# Nanobody substitutions at the surface of a Papaver ubiquitin-like protein

The target was a ubiquitin-like domain-containing protein from Papaver.

Target sequence: MSGNPGEATEHAGFISLKIKSNDGIEVFFWTKRNIKLLKLMIAYCDRKELDINTIVFLMDGTAIKAEQTPDELQLEDGDEIDAFEQQI

Starting nanobody (VHH), numbered sequentially along the chain: QVQLQESGGGLVQPGGSLRLSCAASGSISSLDLMGWYRQAPGKQREPVAISTYGGRTHYAEPVKGRFTISRDNAQNKVYLQMNSLKPEDTAVYYCWLQDMETFKQSWGQGTQVTVSS

Co-folded model of the target and the binder:
């Protein structure tokens, strides 16, 4: 098998990411695999009326940073990101 | 600001077809994604299909091979052809646009699709 189904010929495409917080409300964003997550994180915080400086974004318990891209994190279509308020 | 207006929902028997339409107005860019989400009773809203300005498409796994999104960039319209409909496709379908510069999203008011015998 030359690659994963749905991924082998679609690298210039986009993926859907779900951001979920403790309030149980999920927000979906579509992005390209080579675009930094900064603007997505800003848009999430603006929609939720949150201060981005107080939010930690996690994938599978591991913190992710705004300058990283889906490709660098090996994110796949439909992956979930958890958003948590950082302790003071 | 973008305004979205859906049409084409209704009641259909299993195995039937419907075609949804959405007209977008306001400040629309060639960078914007357009598409469809749906929300079934008691569930969270979920993506169904999206299209880039250039015609690339993505589909949620449950609808692949049955639904087709198409886009008329000259009129700022997006369509969803839904074939081989199943009861689990019953939901309110929302037209959706995402600005790819800011990631801000716009939503229509929704159109009901009911698949029942």
């Amino acid at each position: 098998m030359s690659g994963n189904p749905g991924e082998a010929t679609e690298h210039a495409g986009f993926i859907s990411l779900k951001i979920k917080s403790n309030d149980g409300i999920e927000v979906f964003f579509w992005t390209k695999r080579n675009i930094k997550l900064l603007k997505l994180m800003i848009a999430y915080c603006d929609r939720k009326e949150l201060d981005i400086n107080t939010i930690v974004f996690l994938m599978d318990g591991t913190a992710i940073k705004a300058e990283q891209t889906p490709d660098e994190l090996q994110l796949e279509d439909g992956d979930e990101i958890d958003a948590f308020e950082q302790q003071i | 600001q973008v305004q979205l207006q859906e049409s084409g929902g209704g009641l259909v028997q299993p195995g039937g077809s419907l075609r949804l339409s959405c007209a977008a107005s306001g400040s629309i860019s060639s960078l914007d994604l357009m598409g469809w989400y749906r929300q079934a009773p008691g569930k969270q809203r979920e993506p169904v299909a999206i299209s880039t300005y250039g015609g690339r498409t993505h589909y949620a796994e449950p609808v692949k091979g049955r639904f087709t999104i198409s886009r008329d960039n000259a009129q700022n319209k997006v369509y969803l052809q839904m074939n081989s409909l199943k009861p689990e496709d019953t939901a309110v379908y929302y037209c959706w646009l995402q600005d790819m510069e800011t990631f801000k999203q716009s939503w229509g008011q929704g159109t009901q699709v009911t698949v029942s015998s």

All structures described here were modeled, and the effects on binding are estimates drawn from them that have not been tested experimentally.

## CDR3 beside the target's strand and helix

Round 1 introduced Q105D into the binder, which was then predicted to bind far less readily. The original glutamine, in CDR3, had hydrogen-bonded to the backbone of target F28 and to target R47 while resting against target F29. With aspartate, the binder could not be placed reliably on the target. An acid might seem a natural partner for arginine, but aspartate is shorter than glutamine and has no amide to donate a hydrogen bond, so it probably could not bridge strand and helix.

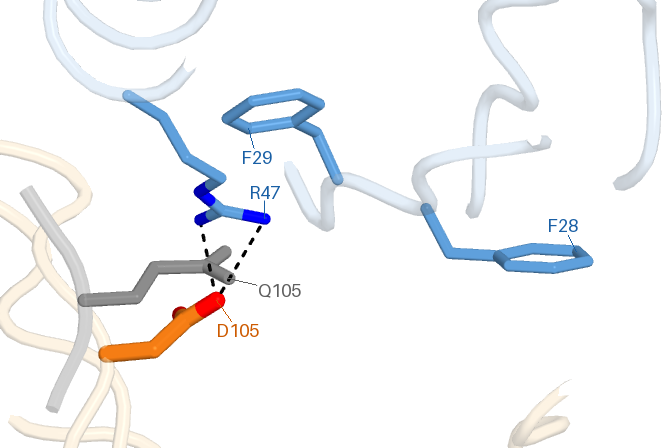
Binder substitution Q105D, with the old side chain in gray, the new one in orange and target F28, F29 and R47 in blue. Dashes in these pictures mark polar contacts in a single prediction; the text follows the consensus of the predictions, so the two can differ.

In round 2, predicted affinity following Q105K turned out far lower than that of the starting design, which was still the incumbent, or best design so far. Again no credible complex emerged. Lysine has ample reach, but its side chain cannot accept a hydrogen bond and would bring a positive charge close to target R47. Either property could have undermined the arrangement that glutamine supported.

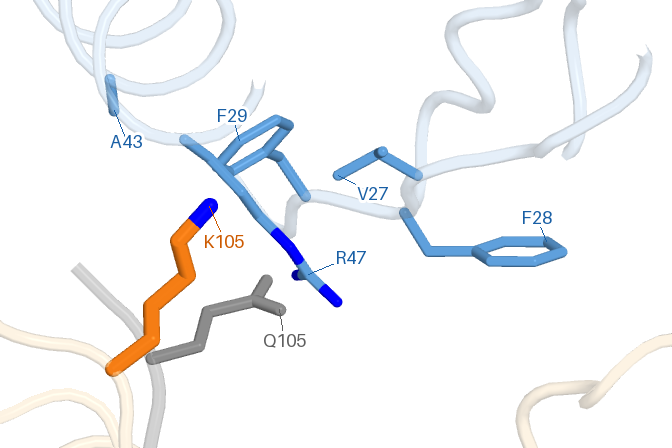
Q105K laid onto the earlier design's pose, with target V27, F28, F29, A43 and R47.

Round 3 tested T102N, and modeled affinity was greatly diminished relative to the incumbent. Binder T102 had only grazed target K39 and A43, yet the variant had no dependable binding mode. Such faint contacts did not explain the loss, although the branched threonine may have helped to shape CDR3.

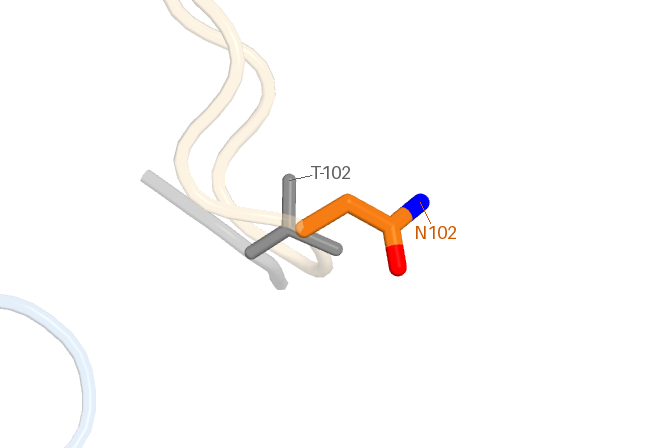
T102N laid onto the earlier design's pose, with no target residue near enough to be drawn.

The Q105N variant of round 4 showed a large loss in computed affinity. Asparagine retained the amide with which glutamine had bonded to target F28 and R47, but on a side chain one methylene shorter, and no trustworthy complex was obtained. Together with the aspartate and lysine variants, this suggested that the position needed both the amide and its full reach. The starting design remained the incumbent.

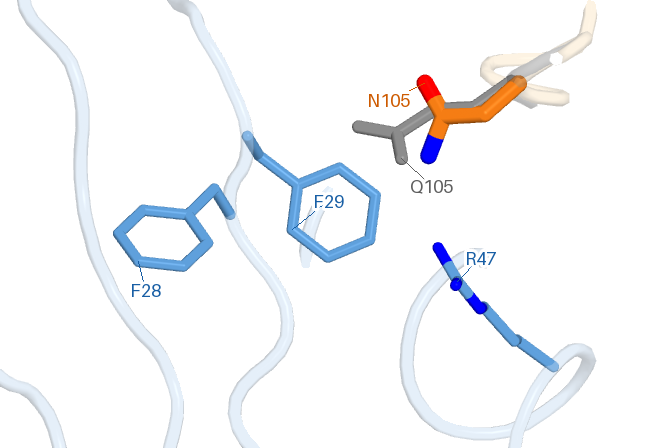
Q105N superimposed on the earlier design's pose, beside target F28, F29 and R47.

## CDR1 and CDR2 around target F14 and W30

Against the incumbent, the G55D variant of round 5 won on predicted affinity. Neither glycine nor aspartate at this CDR2 position made a lasting contact with the target, and elsewhere binder Q98 ceased to lie against target F29. The contacts therefore did not account for the gain, which may have come indirectly from loop conformation or charge. G55D was carried forward.

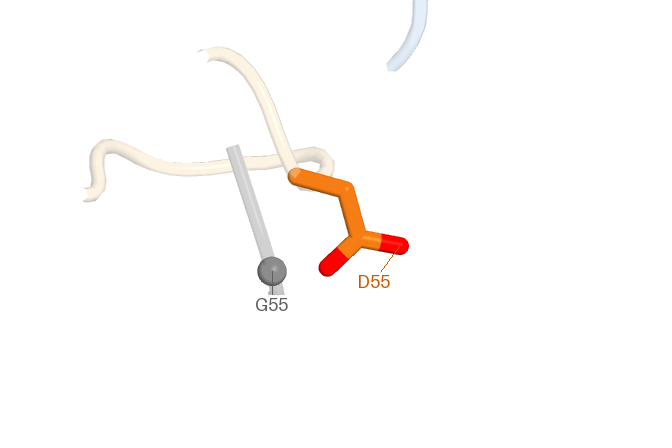
G55D in the binder, with no target residue close enough to appear.

In round 6, the binder carrying I50N was expected to bind far less readily than the new incumbent. Isoleucine had lain against target W30, and asparagine still did so. The likely difference was in the quality of that contact: a polar amide is costly to withdraw from water and is a poor replacement for hydrocarbon against an indole ring. I50 was kept.

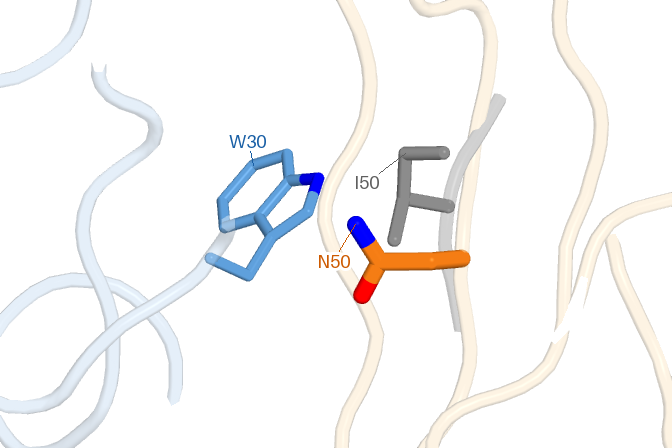
Binder substitution I50N beside target W30.

Computed affinity following I50S+G54H+F103S, in round 7, turned out far lower. In the incumbent, binder I50 met target W30, binder G54 had no persistent partner, and binder F103 in CDR3 nestled among target F29, T31, I35, K39 and L40. The variant could not be positioned with any certainty. The serines plausibly stripped nonpolar surface from two separate patches, but the effects of the three substitutions could not be separated, and none was retained.

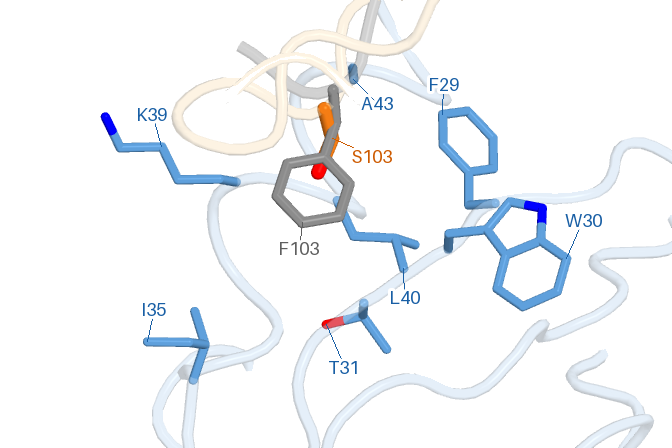
F103S, with target F29, W30, T31, I35, K39, L40 and A43.

Round 8 brought T52L, and predicted affinity improved over the incumbent. Both threonine and leucine rested on target F14, so the position acquired no new partner. The larger, wholly nonpolar leucine probably covered the phenyl ring more effectively and removed a hydroxyl from a hydrophobic contact. T52L joined G55D in the incumbent.

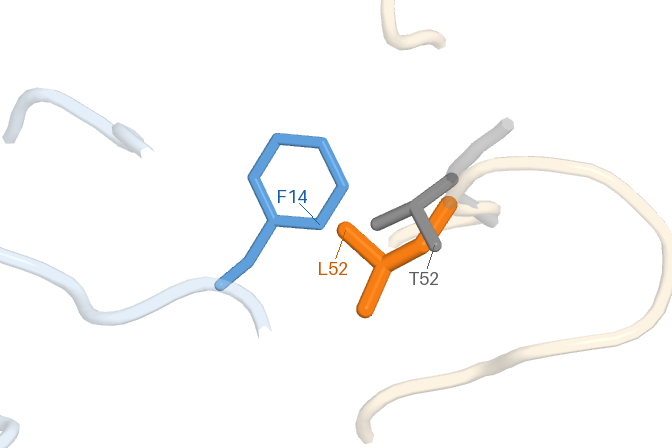
Binder substitution T52L beside target F14.

The L33K variant, assessed in round 9, gave a large loss in modeled affinity. Binder L33, in CDR1, had touched both F14 and W30 of the target, whereas the lysine variant yielded no convincing complex. Burying a charged amine between these aromatic residues would presumably have cost its hydration without supplying a counter-charge. Leucine stayed in place.

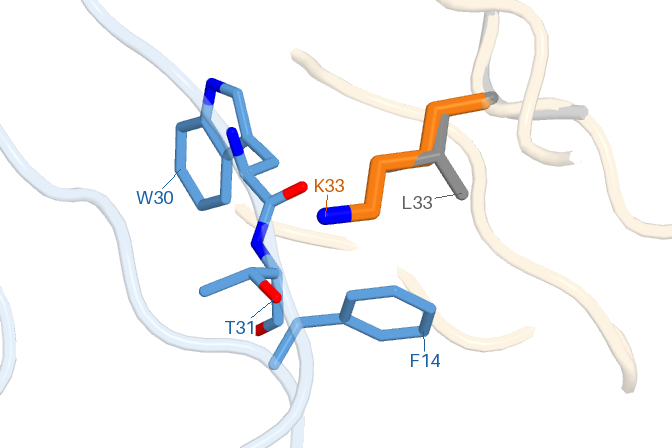
L33K laid onto the earlier design's pose, with target F14, W30 and T31.

In round 10, the H58L variant roughly tied with the incumbent on predicted affinity. Histidine had contacted target W30; leucine kept that contact and also reached target M1, S2 and H11 as the binding pose shifted. Binder P47 and I50 gained contact with target M1, and binder Y59 formed a backbone-to-backbone hydrogen bond with target S2.

In exchange, binder Q44 lost its hydrogen bonds to the backbone of target G24 and E26, and binder P47 left target F28. The new interactions with the N-terminal end of the target sequence appeared only to offset those surrendered by the framework, and the substitution was not adopted.

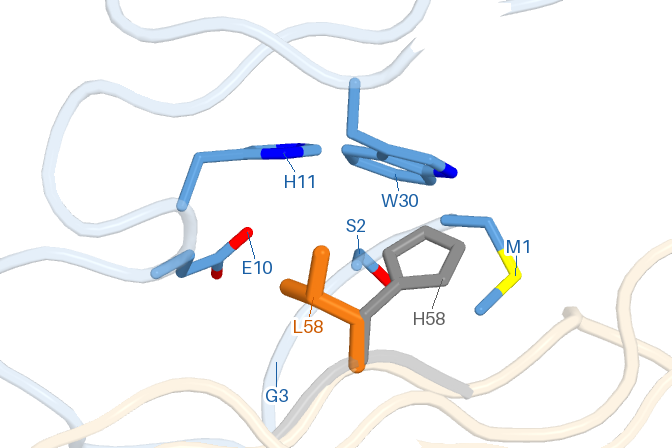
H58L with the old binder laid onto the new pose, showing target M1, S2, G3, E10, H11 and W30.

## CDR2 and the CDR3 contacts near target T31 and K39

With I50L+F103Y+K104L in round 11, the binder was predicted to bind far less readily. Binder L50 still met target W30. Binder Y103 kept the phenylalanine's contacts with target F29, T31, K39 and L40, lost that with I35 and added a hydrogen bond to T31. Binder L104 settled against target A43 and D46, where lysine had merely brushed A43.

Elsewhere, binder R56 gained contact with target E10, while binder L52 came away from target F14. That separation, or the altered branching at position 50, may have contributed, but no single substitution could be blamed. The set was discarded despite its added contacts.

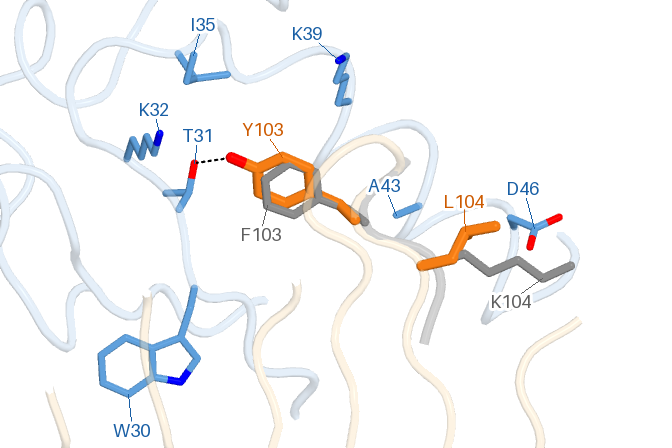
F103Y+K104L, with target W30, T31, K32, I35, K39, A43 and D46.

In round 12, modeled affinity following R56E+F103V+K104R proved far lower. In the incumbent, binder R56 had no stable target contact and K104 only skimmed target A43, whereas F103 filled the site between the target's strand and helix. No reliable pose was found for the variant. Valine may have been too small to replace the ring, although the charge reversal at position 56 and the arginine at 104 could not be excluded as causes.

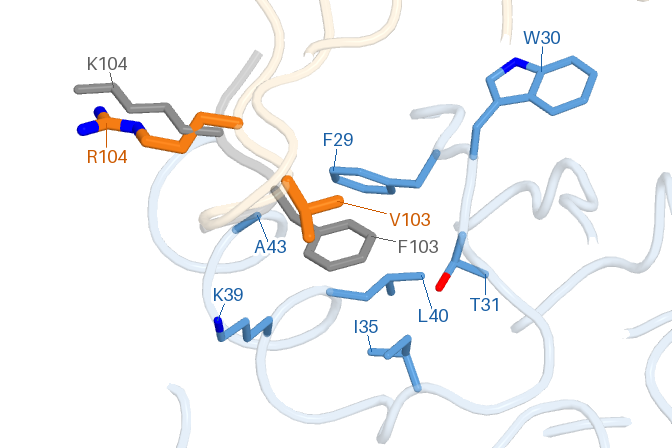
F103V+K104R, with target F29, W30, T31, I35, K39, L40 and A43.

Round 13 examined F103L alone, and computed affinity was sharply diminished relative to the incumbent. Leucine preserved the contacts with target K39 and L40 but not those with F29, T31 and I35, and binder Q44 lost its hydrogen bond to the backbone of target E26. Hydrophobicity alone thus seemed insufficient at position 103. An aromatic ring could apparently span strand and helix, while leucine engaged only the helix.

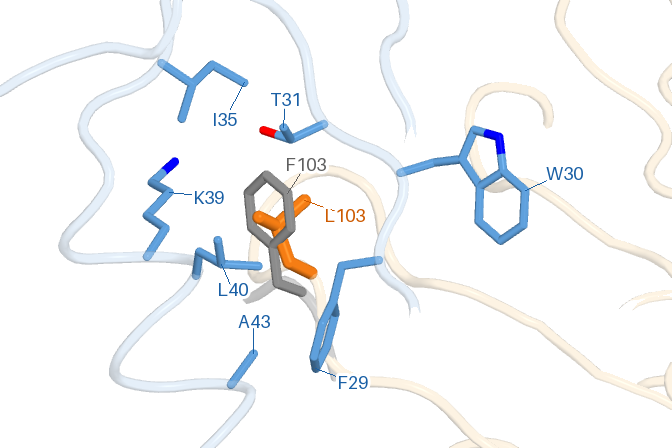
F103L, shown with target F29, W30, T31, I35, K39, L40 and A43.

The L52A+E101D+K104R variant of round 14 registered a loss in predicted affinity. Binder A52 scarcely reached target F14, on which leucine had rested. Binder D101 kept the hydrogen bond from its backbone to target K39 and formed a salt bridge with that lysine, which E101 lacked in the incumbent. Binder R104, like the lysine before it, made only glancing contact with target A43. Reduced coverage of F14 was a plausible cause, consistent with round 8, though it was not isolated here. The incumbent was unchanged.

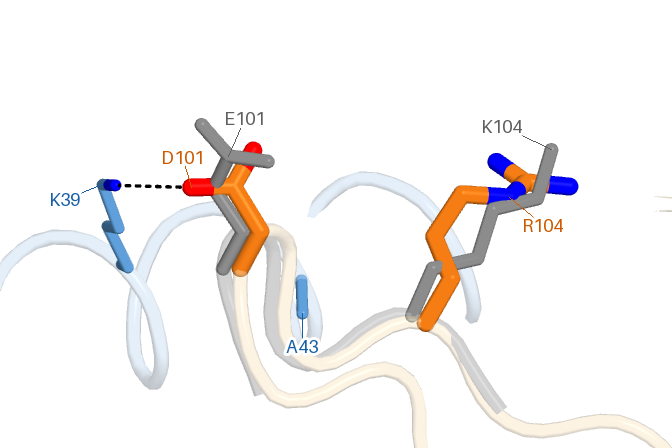
Binder substitutions E101D+K104R near target K39 and A43.

Set against the incumbent in round 15, the Y53Q+E101D+F103Y variant won on modeled affinity. Binder Y53 had leaned on target F14 and K32; glutamine maintained the F14 contact and hydrogen-bonded to K32. Binder D101 again added a salt bridge with target K39 to its backbone hydrogen bond. Binder Y103 gave up target I35 but stayed against F29, T31, K39 and L40, with a new hydrogen bond to T31.

The combination appeared to add polar interactions while preserving most of the nonpolar packing. Since E101D and F103Y had each occurred in a losing set and Y53Q had not been tried alone, the credit could only go to the group. All three were carried forward.

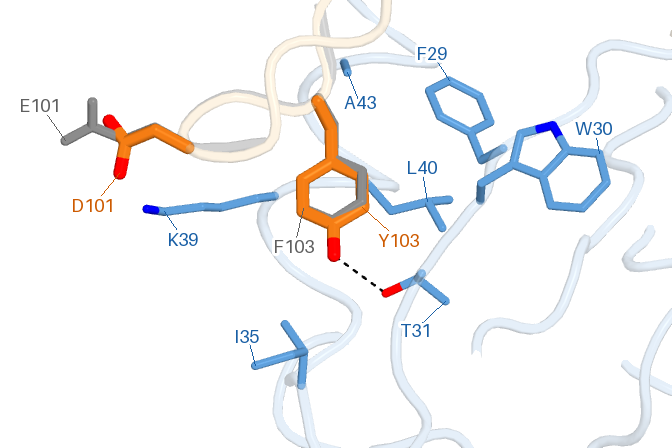
F103Y+E101D, with target F29, W30, T31, I35, K39, L40 and A43.

## The side chains surrounding target W30

Given H58F in round 16, the binder was expected to bind less readily than the incumbent. Histidine and phenylalanine both lay against target W30, so the contacts offered no clear explanation. Because leucine had been tolerated here in an earlier background, with a shifted pose, the bulk of the phenyl ring seemed a likelier cause than the loss of polarity alone. H58 was retained.

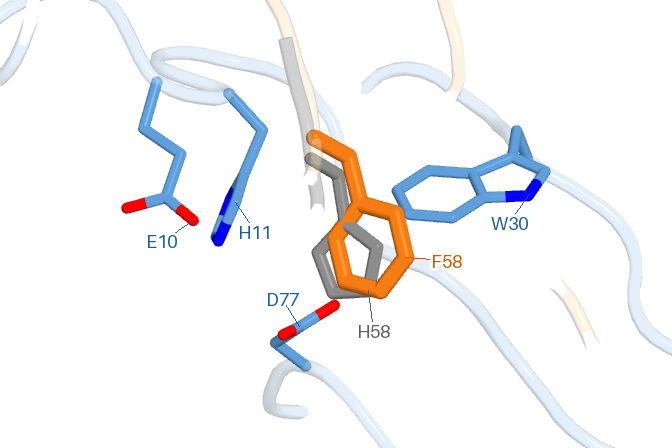
H58F, with target E10, H11, W30 and D77.

In round 17, predicted affinity following L33I turned out essentially unchanged. Isoleucine contacted target F14 and W30, as leucine had. Set beside the lysine variant, this suggested that binder position 33 needed aliphatic character but could accept a different branching pattern. The incumbent kept L33.

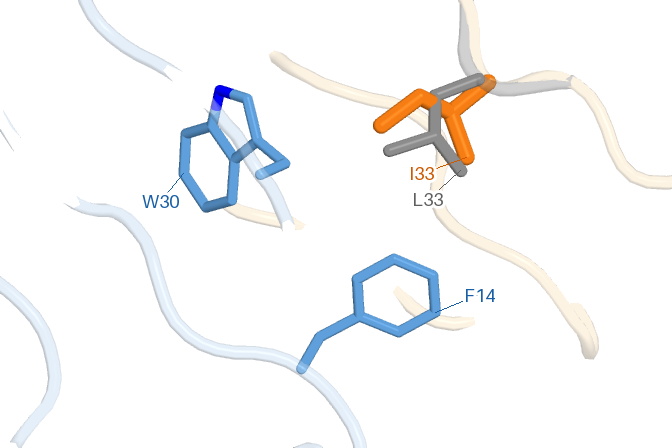
Binder substitution L33I beside target F14 and W30.

## The interface as a whole

The best design overall emerged in round 15 and carried T52L+Y53Q+G55D+E101D+F103Y. It was predicted to bind far better than the starting nanobody, and its interface was modeled with confidence.

Final sequence: QVQLQESGGGLVQPGGSLRLSCAASGSISSLDLMGWYRQAPGKQREPVAISLQGDRTHYAEPVKGRFTISRDNAQNKVYLQMNSLKPEDTAVYYCWLQDMDTYKQSWGQGTQVTVSS

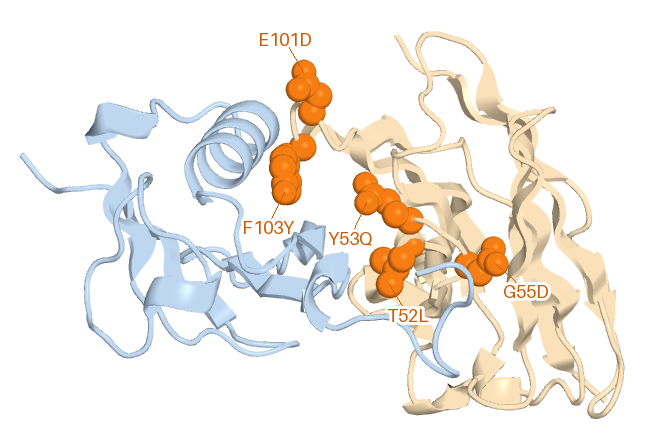
The whole final complex, with the target in pale blue, the binder in pale orange and the side chains that differ from the start as orange spheres.

The predictions favored a binder that covered the target's aromatic residues with closely fitting, largely nonpolar side chains. Binder L33, I50, H58 and W96 surrounded target W30, with hydrogen bonds from binder Y37 to that residue and from Q98 to its backbone. Binder L33, L52, Q53 and M100 covered target F14. In the framework, Y37 and P47 lay against target F28, and Q44 bonded to the backbone of target G24 and E26. Among the residues tried, the preferences were leucine or isoleucine at 33, isoleucine at 50, leucine at 52 and histidine or leucine at 58. Aspartate was preferred to glycine at 55, without any lasting contact.

In CDR3, the predictions favored glutamine at 105 to link the backbone of target F28 with R47, threonine at 102, and an aromatic ring at 103 to span strand and helix. Tyrosine at 103, aspartate at 101 and the CDR2 glutamine at 53 were favored as a set, partnering target T31, K39 and K32, respectively. The models argued against lysine at 33, small polar residues at 50, phenylalanine at 58, asparagine at 102, smaller nonaromatic side chains at 103, and shorter or charged replacements for Q105.